The surface at issue is a patch of a bacterial ArsR-family transcriptional regulator, built mainly from two neighbouring strands and the loop that joins them, with edges supplied by helices and a second loop. It is crowded with arginine and lysine, has a few acidic residues among them, and offers prolines as small nonpolar footholds. ArsR-family proteins are DNA-binding regulators, many of which respond to metal ions. The binder was an antibody Fv, one heavy-chain and one light-chain variable domain. All structures and outcomes described here were computed, not measured, so whether any of these antibodies truly binds is unknown.

Target sequence: MAHLDRVFHSLSDGTRRAIIAQLACGPASISDLAQRHHMALPSFMKHIRVLEESEIVVSRKTGRVRMCELRPDALTAAQGWLEQERRIWETRLNQLDAFVETLAAKENTRGHK

Starting antibody: VH: EVQLVQSGAEVKKPGASVKVSCKASGYTFTDYYMYWVRQAPGQGLEWIGEINTLSDRTNFNEKFKSRATLTVDTSTSTAYLELSSLRSEDTAVYYCARGYYLSYWGQGTLVTVSS VL: DIQMTQSPSSLSASVGDRVTITCKASQNVGTKLAWFQQKPGKAPKGLIRSADTLQSGVPSRFSGSGSGTDFTLTISSLQPEDFATYYCQQYDYIEWTFGQGTKVEIK

Numbering runs sequentially along each chain. In the starting model, heavy-chain Y33 hydrogen-bonded to target E69 and rested on P72, heavy-chain E50 formed a salt bridge with R60, and heavy-chain Y100 and Y101 lay by R71. On the light-chain side, K32 paired with E52, D92 with K61 and R66, and Y93 and I94 covered the strand from R60 to T62. This antibody was the first current lead.

The first mutant carried heavy-chain Y100->R and light-chain Y93->L. Y100 had rested on target V58 and R71, and Y93 on K61. The predicted binding call for the pair against the target was a loss, and the current lead stayed. The mutant could not be placed reliably, so its new contacts are unknown. One likely reason is that R100 brought positive charge towards R71.

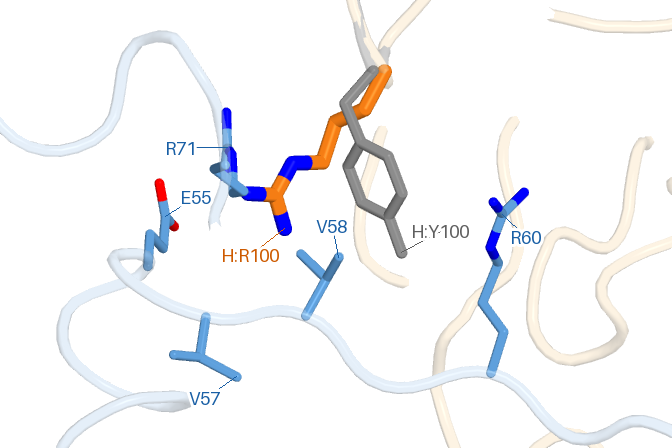
Heavy-chain Y100->R laid onto the earlier design's pose, with the old side chain in gray, the new one in orange and target residues, including V58 and R71, in blue. Here and below, any dashes link polar atoms that lie close in one sampled model; the description keeps to bonds found in a majority of the models.

Next came light-chain K32->R and W96->S. K32 had formed a salt bridge with target E52 and a hydrogen bond to the backbone of S59, with R66 uncomfortably near; W96 had only grazed R60. It was through these two mutations that the binder was modified, and its predicted affinity for the target rose sharply, making this mutant the current lead. R32 kept every contact of K32, while S96 had no lasting one. Elsewhere, heavy-chain D31 now rested on D73, Y35 hydrogen-bonded to R60 and L54 met P72, while light-chain R49 lost its salt bridge with E55. These shifts do not clearly explain so large a gain, nor show which mutation mattered.

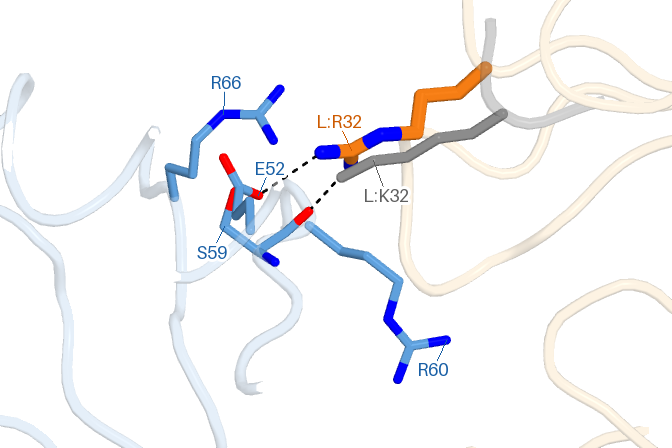
Light-chain K32->R beside target residues E52, S59, R60 and R66.

Light-chain Y91->L and Y93->N followed. Y91 had brushed target R60, and Y93 had lain against K61. A quick pass on the pair suggested that it seemed to hurt predicted binding badly, so neither mutation was kept. No dependable pose emerged. The loss of two aromatic rings beside basic side chains may have contributed.

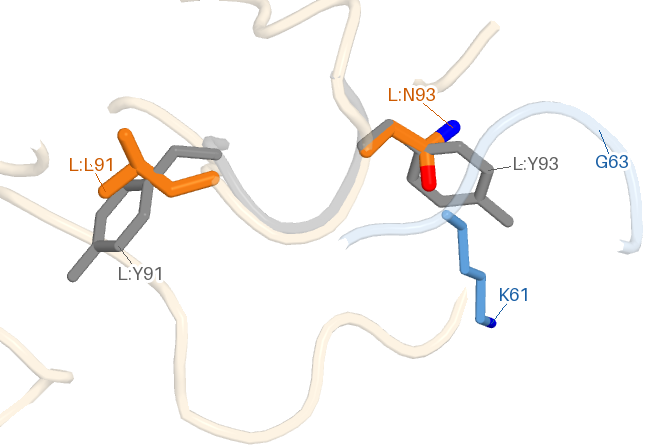
Light-chain Y91->L and Y93->N near target residues K61 and G63.

Another mutant combined heavy-chain Y100->R with light-chain R32->K and I94->T. Y100 had rested on target V58; R32 held E52 and the backbone of S59; I94 covered R60 and T62 and shared a backbone hydrogen bond with K61. Honestly, the triple mutant looked like a step backward in the predictions, and the current lead was unchanged. R100 did find salt bridges with E55 and D73, but sat close to R71. K32 reproduced the contacts of R32, and T94 gained hydrogen bonds to T62 and the backbone of K61 while giving up isoleucine's nonpolar cover. That lost cover and the crowding of R100 with R71 probably outweighed the new polar contacts.

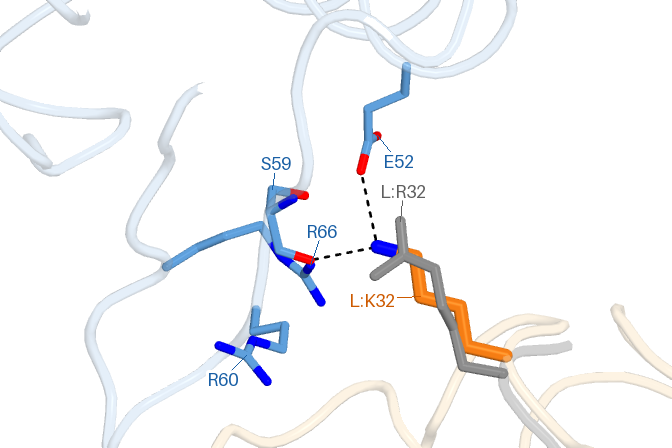
Light-chain R32->K beside target residues E52, S59, R60 and R66.

Three heavy-chain mutations were then combined: Y33->E, N52->D and Y101->D. Y33 had bonded to target E69 and rested on P72, N52 had skimmed those same two residues, and Y101 had lightly touched E55 and R71. The predicted binding call against the target was a heavy loss, and all three were dropped. The model gave no trustworthy new contacts. Repulsion is the likely reason, since the mutations placed new negative charges near E69 and E55.

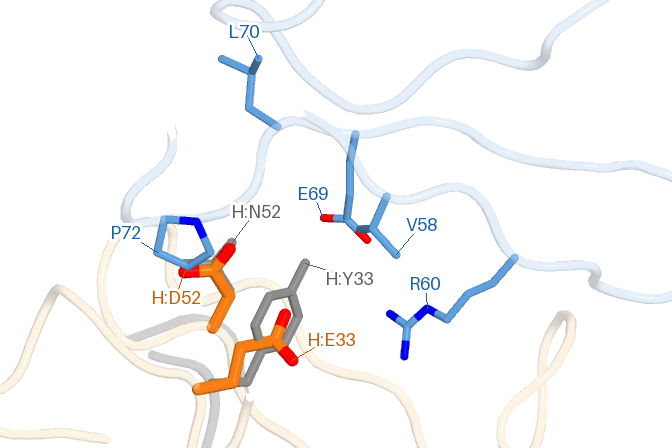
Heavy-chain Y33->E and N52->D laid onto the earlier design's pose, near target residues R60, E69 and P72.

Heavy-chain R57->Y and light-chain D92->T came next. R57 had rested on target P27, while D92 joined K61 backbone to backbone and formed a salt bridge with R66. It was through this pair that the binder was modified, and its predicted affinity for the target fell; the current lead remained. The antibody settled in a different pose, where Y57 hydrogen-bonded to target R92 and T92 merely brushed R87. Uncharged threonine could not replace the salt bridge to R66, which may have helped to loosen the original arrangement.

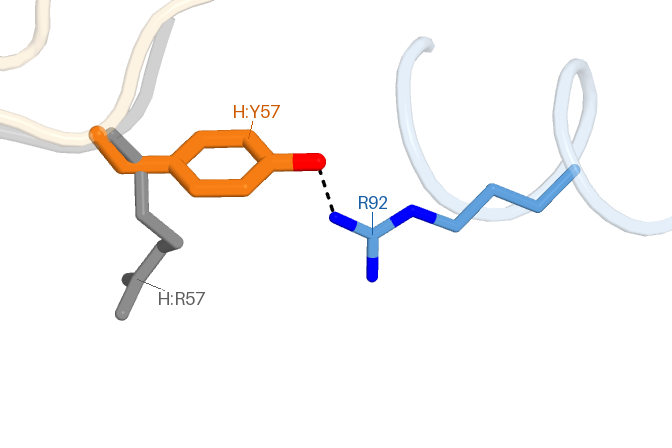
Heavy-chain R57->Y beside target R92, with the old binder laid onto the new pose.

A further mutant held heavy-chain T30->Q and Y33->V with light-chain D92->L. T30 had just reached target P72, Y33 had bonded to E69 and rested on P72, and D92 had paired with K61 and R66. A quick pass on the three suggested that they seemed to hurt predicted binding severely, and none was carried forward. The pose moved again: Q30 had no stable partner, V33 lay on Q84, and L92 met E90 and made a backbone hydrogen bond to R86. Valine cannot supply tyrosine's hydroxyl nor leucine aspartate's charge, a plausible reason for losing the original site.

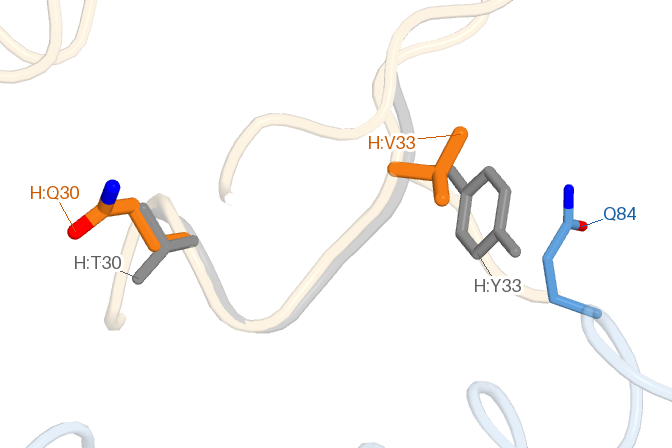
Heavy-chain T30->Q and Y33->V near target Q84, with the old binder laid onto the new pose.

Heavy-chain E50->Q was paired with light-chain Y93->E. E50 had formed a salt bridge with target R60, despite lying near E69, and Y93 had covered K61. Honestly, the double mutant looked like a long step backward in the predictions, and the current lead held. No reliable contacts could be read from the model. Neutral glutamine could no longer form the salt bridge with R60, which probably mattered; a negative charge at position 93, seemingly suited to K61, did not rescue the design.

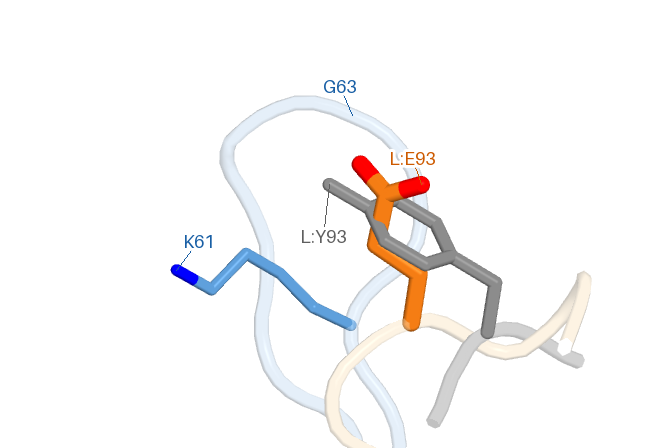
Light-chain Y93->E near target residues K61 and G63.

Heavy-chain D31->M was then joined with light-chain R32->N and Y93->S. D31 had rested on target D73, R32 had held E52 and the backbone of S59, and Y93 had lain over K61. The predicted binding call against the target was a severe loss, so the current lead stood. The new side chains could not be located with confidence. Short, neutral asparagine could not replace arginine's charge opposite E52, a likely contributor.

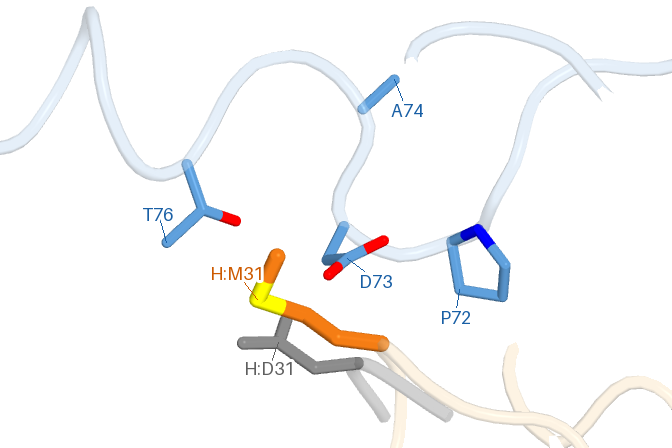
Heavy-chain D31->M laid onto the earlier design's pose, near target residues P72 and D73.

Light-chain Y91->T and I94->P were tried together. Y91 had brushed target R60; I94 had covered R60 and T62 while its backbone bonded to that of K61. It was through these mutations that the binder was modified, and its predicted affinity for the target fell steeply. Both were discarded, and their new contacts remained uncertain. Rigid proline may have disturbed a stretch that relied on backbone hydrogen bonding.

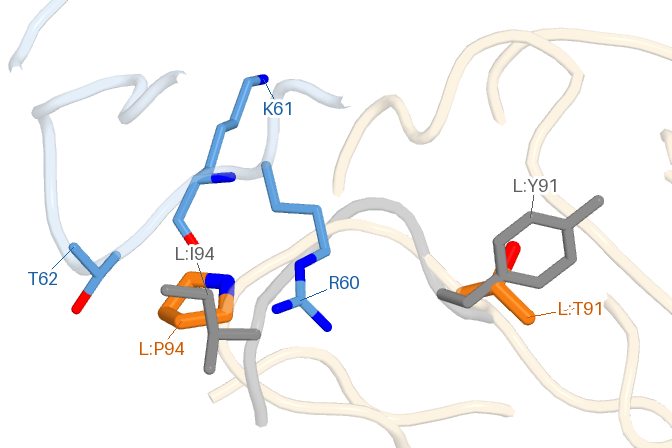
Light-chain Y91->T and I94->P laid onto the earlier design's pose, near target residues R60, K61 and T62.

The next mutant had heavy-chain Y32->D and L54->N. Y32 had lightly touched target P72 and D73, and L54 had rested on P72. A quick pass on the pair suggested that it seemed to help predicted binding, and the mutant became the current lead. D32 still grazed P72 and N54 still lay against it, while heavy-chain Y35 lost its hydrogen bond to R60. The contacts therefore do not explain the gain.

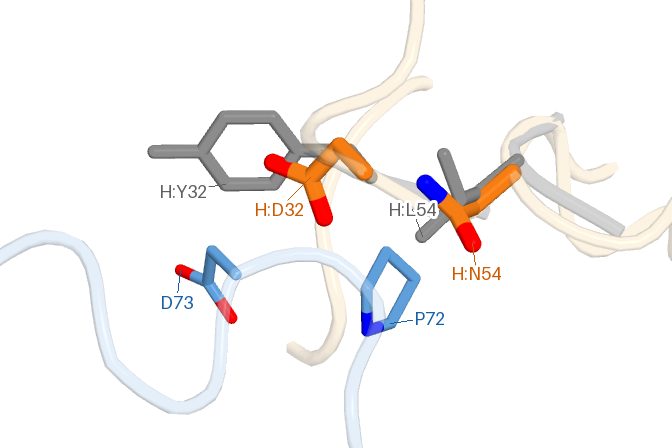
Heavy-chain Y32->D and L54->N near target residues P72 and D73.

From there, heavy-chain D31->G and Y100->M were combined with light-chain D92->E. D31 had met target D73 through its backbone and side chain, Y100 had covered V58 and R71, and D92 had held K61 and R66. Honestly, the triple mutant looked like an improvement in the predictions, and it replaced the current lead. G31 only skimmed P72 and D73, M100 rested on V58 and R60, and E92 kept both bonds of D92. Heavy-chain Y35 regained its hydrogen bond to R60, though light-chain Y93 lost one to K61. A new salt bridge between heavy-chain D32 and target R71 probably helped.

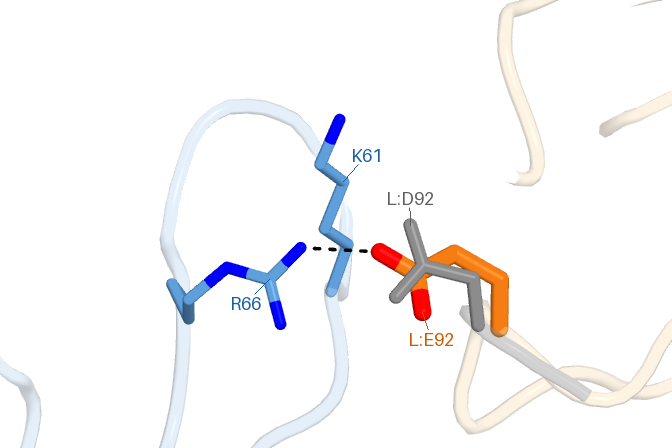
Light-chain D92->E beside target residues K61 and R66.

Heavy-chain T30->K and Y33->K were introduced next. T30 had grazed target P72 and D73, and Y33 had bonded to E69 and rested on P72. The predicted binding call against the target was a large loss, and the current lead was retained. K33 formed a salt bridge with E69 but sat near R60, and K30 found no lasting partner. Heavy-chain D32 and Y35 lost their bonds to R71 and R60, and N52 left P72. Added positive charge near R60 is a likely reason.

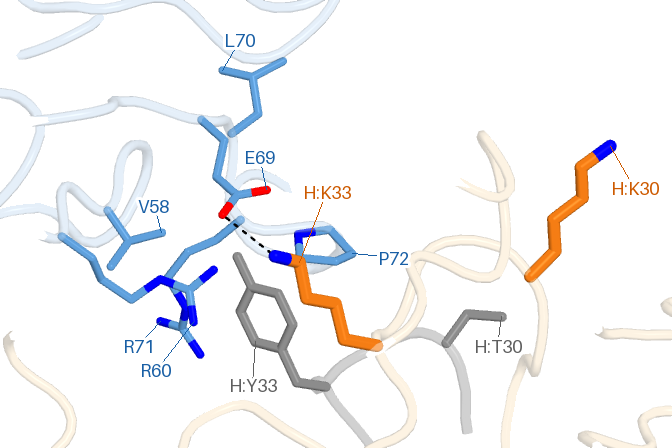
Heavy-chain T30->K and Y33->K near target residues R60, E69 and P72.

Heavy-chain R57->K was combined with light-chain Y93->L. R57 had hydrogen-bonded to the backbone of target C25 and rested on P27; Y93 had covered K61. It was through this pair that the binder was modified, and its predicted affinity for the target dropped sharply, so neither mutation was kept. K57 still met P27 but lost the bond to C25, and L93 still met K61 without an aromatic ring. Light-chain E95 also lost its hydrogen bond to T62. Together these lost polar contacts may account for part of the fall.

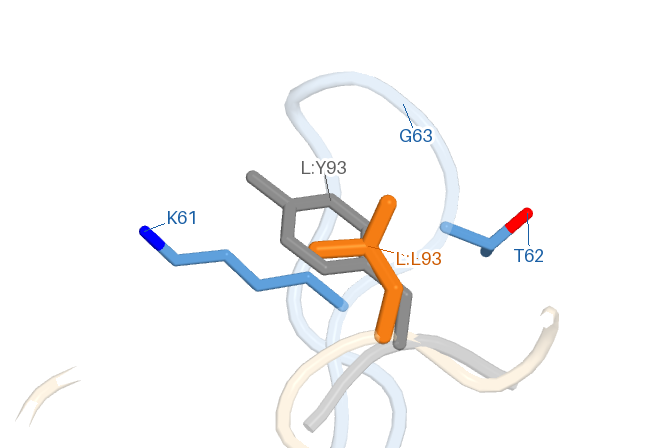
Light-chain Y93->L near target residues K61, T62 and G63.

Heavy-chain Y33->H and N52->S were tested with light-chain E92->W. Y33 had bonded to target E69 and rested on P72, N52 had also lain on P72, and E92 had held K61 and R66. A quick pass on the three suggested that they seemed to hurt predicted binding greatly, and the current lead survived. The new contacts could not be assigned reliably. Uncharged tryptophan could not maintain the salt bridge to R66, a probable contributor.

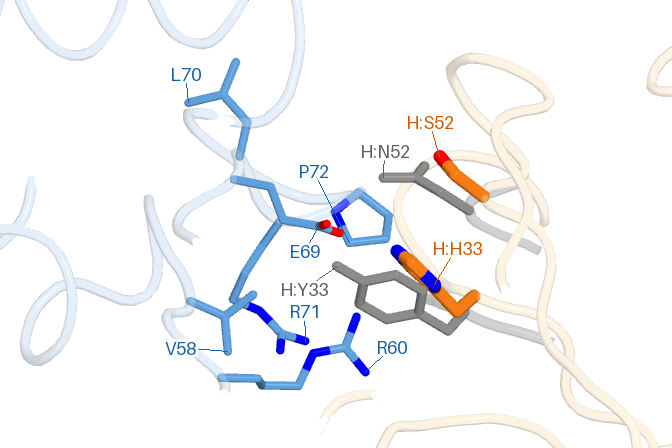
Heavy-chain Y33->H and N52->S laid onto the earlier design's pose, near target residues R60, E69 and P72.

The overall best was therefore the mutant that had brought in heavy-chain G31 and M100 and light-chain E92, on top of the earlier heavy-chain D32 and N54 and light-chain R32 and S96. Its predicted binding was far better than that of the starting antibody, and its modelled interface was confident.

Final antibody: VH: EVQLVQSGAEVKKPGASVKVSCKASGYTFTGDYMYWVRQAPGQGLEWIGEINTNSDRTNFNEKFKSRATLTVDTSTSTAYLELSSLRSEDTAVYYCARGMYLSYWGQGTLVTVSS VL: DIQMTQSPSSLSASVGDRVTITCKASQNVGTRLAWFQQKPGKAPKGLIRSADTLQSGVPSRFSGSGSGTDFTLTISSLQPEDFATYYCQQYEYIESTFGQGTKVEIK

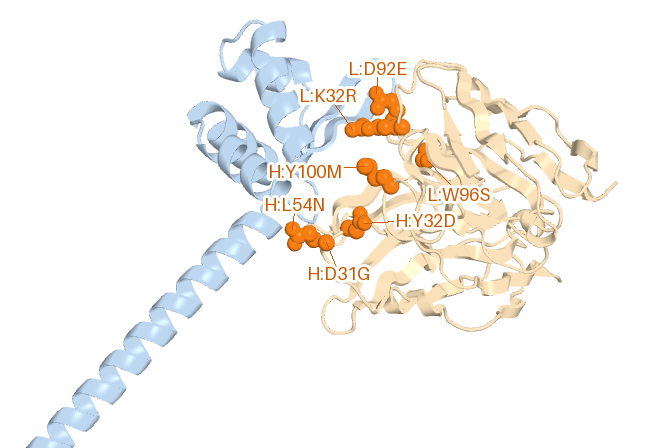
The whole final complex, with the target in pale blue, the binder in pale orange and the side chains that differ from the start as orange spheres.

What this target wanted, as far as the predictions show, was charge placed opposite charge, with aromatic and nonpolar side chains between. They favored an acid at light-chain 92, facing R66: aspartate and glutamate both served, while threonine, leucine and tryptophan appeared only in losing mutants. They favored a long basic side chain at light-chain 32, facing E52, and glutamate at heavy-chain 50, facing R60. Heavy-chain D32 gained a partner in R71.

Tyrosine was favored at heavy-chain 33, by E69 and P72, and at light-chain 93, over K61; every replacement tried at either position belonged to a losing mutant. Isoleucine suited light-chain 94 better than threonine or proline, and arginine suited heavy-chain 57 better than tyrosine or lysine. Heavy-chain 100 accepted methionine over V58 and R60, whereas arginine there lost twice. The things to avoid were extra positive charge near R60 and R71, extra negative charge near E69 and E55, and neutral replacements for side chains in salt bridges. Because every mutant combined several mutations, these are leanings for each position, not isolated effects.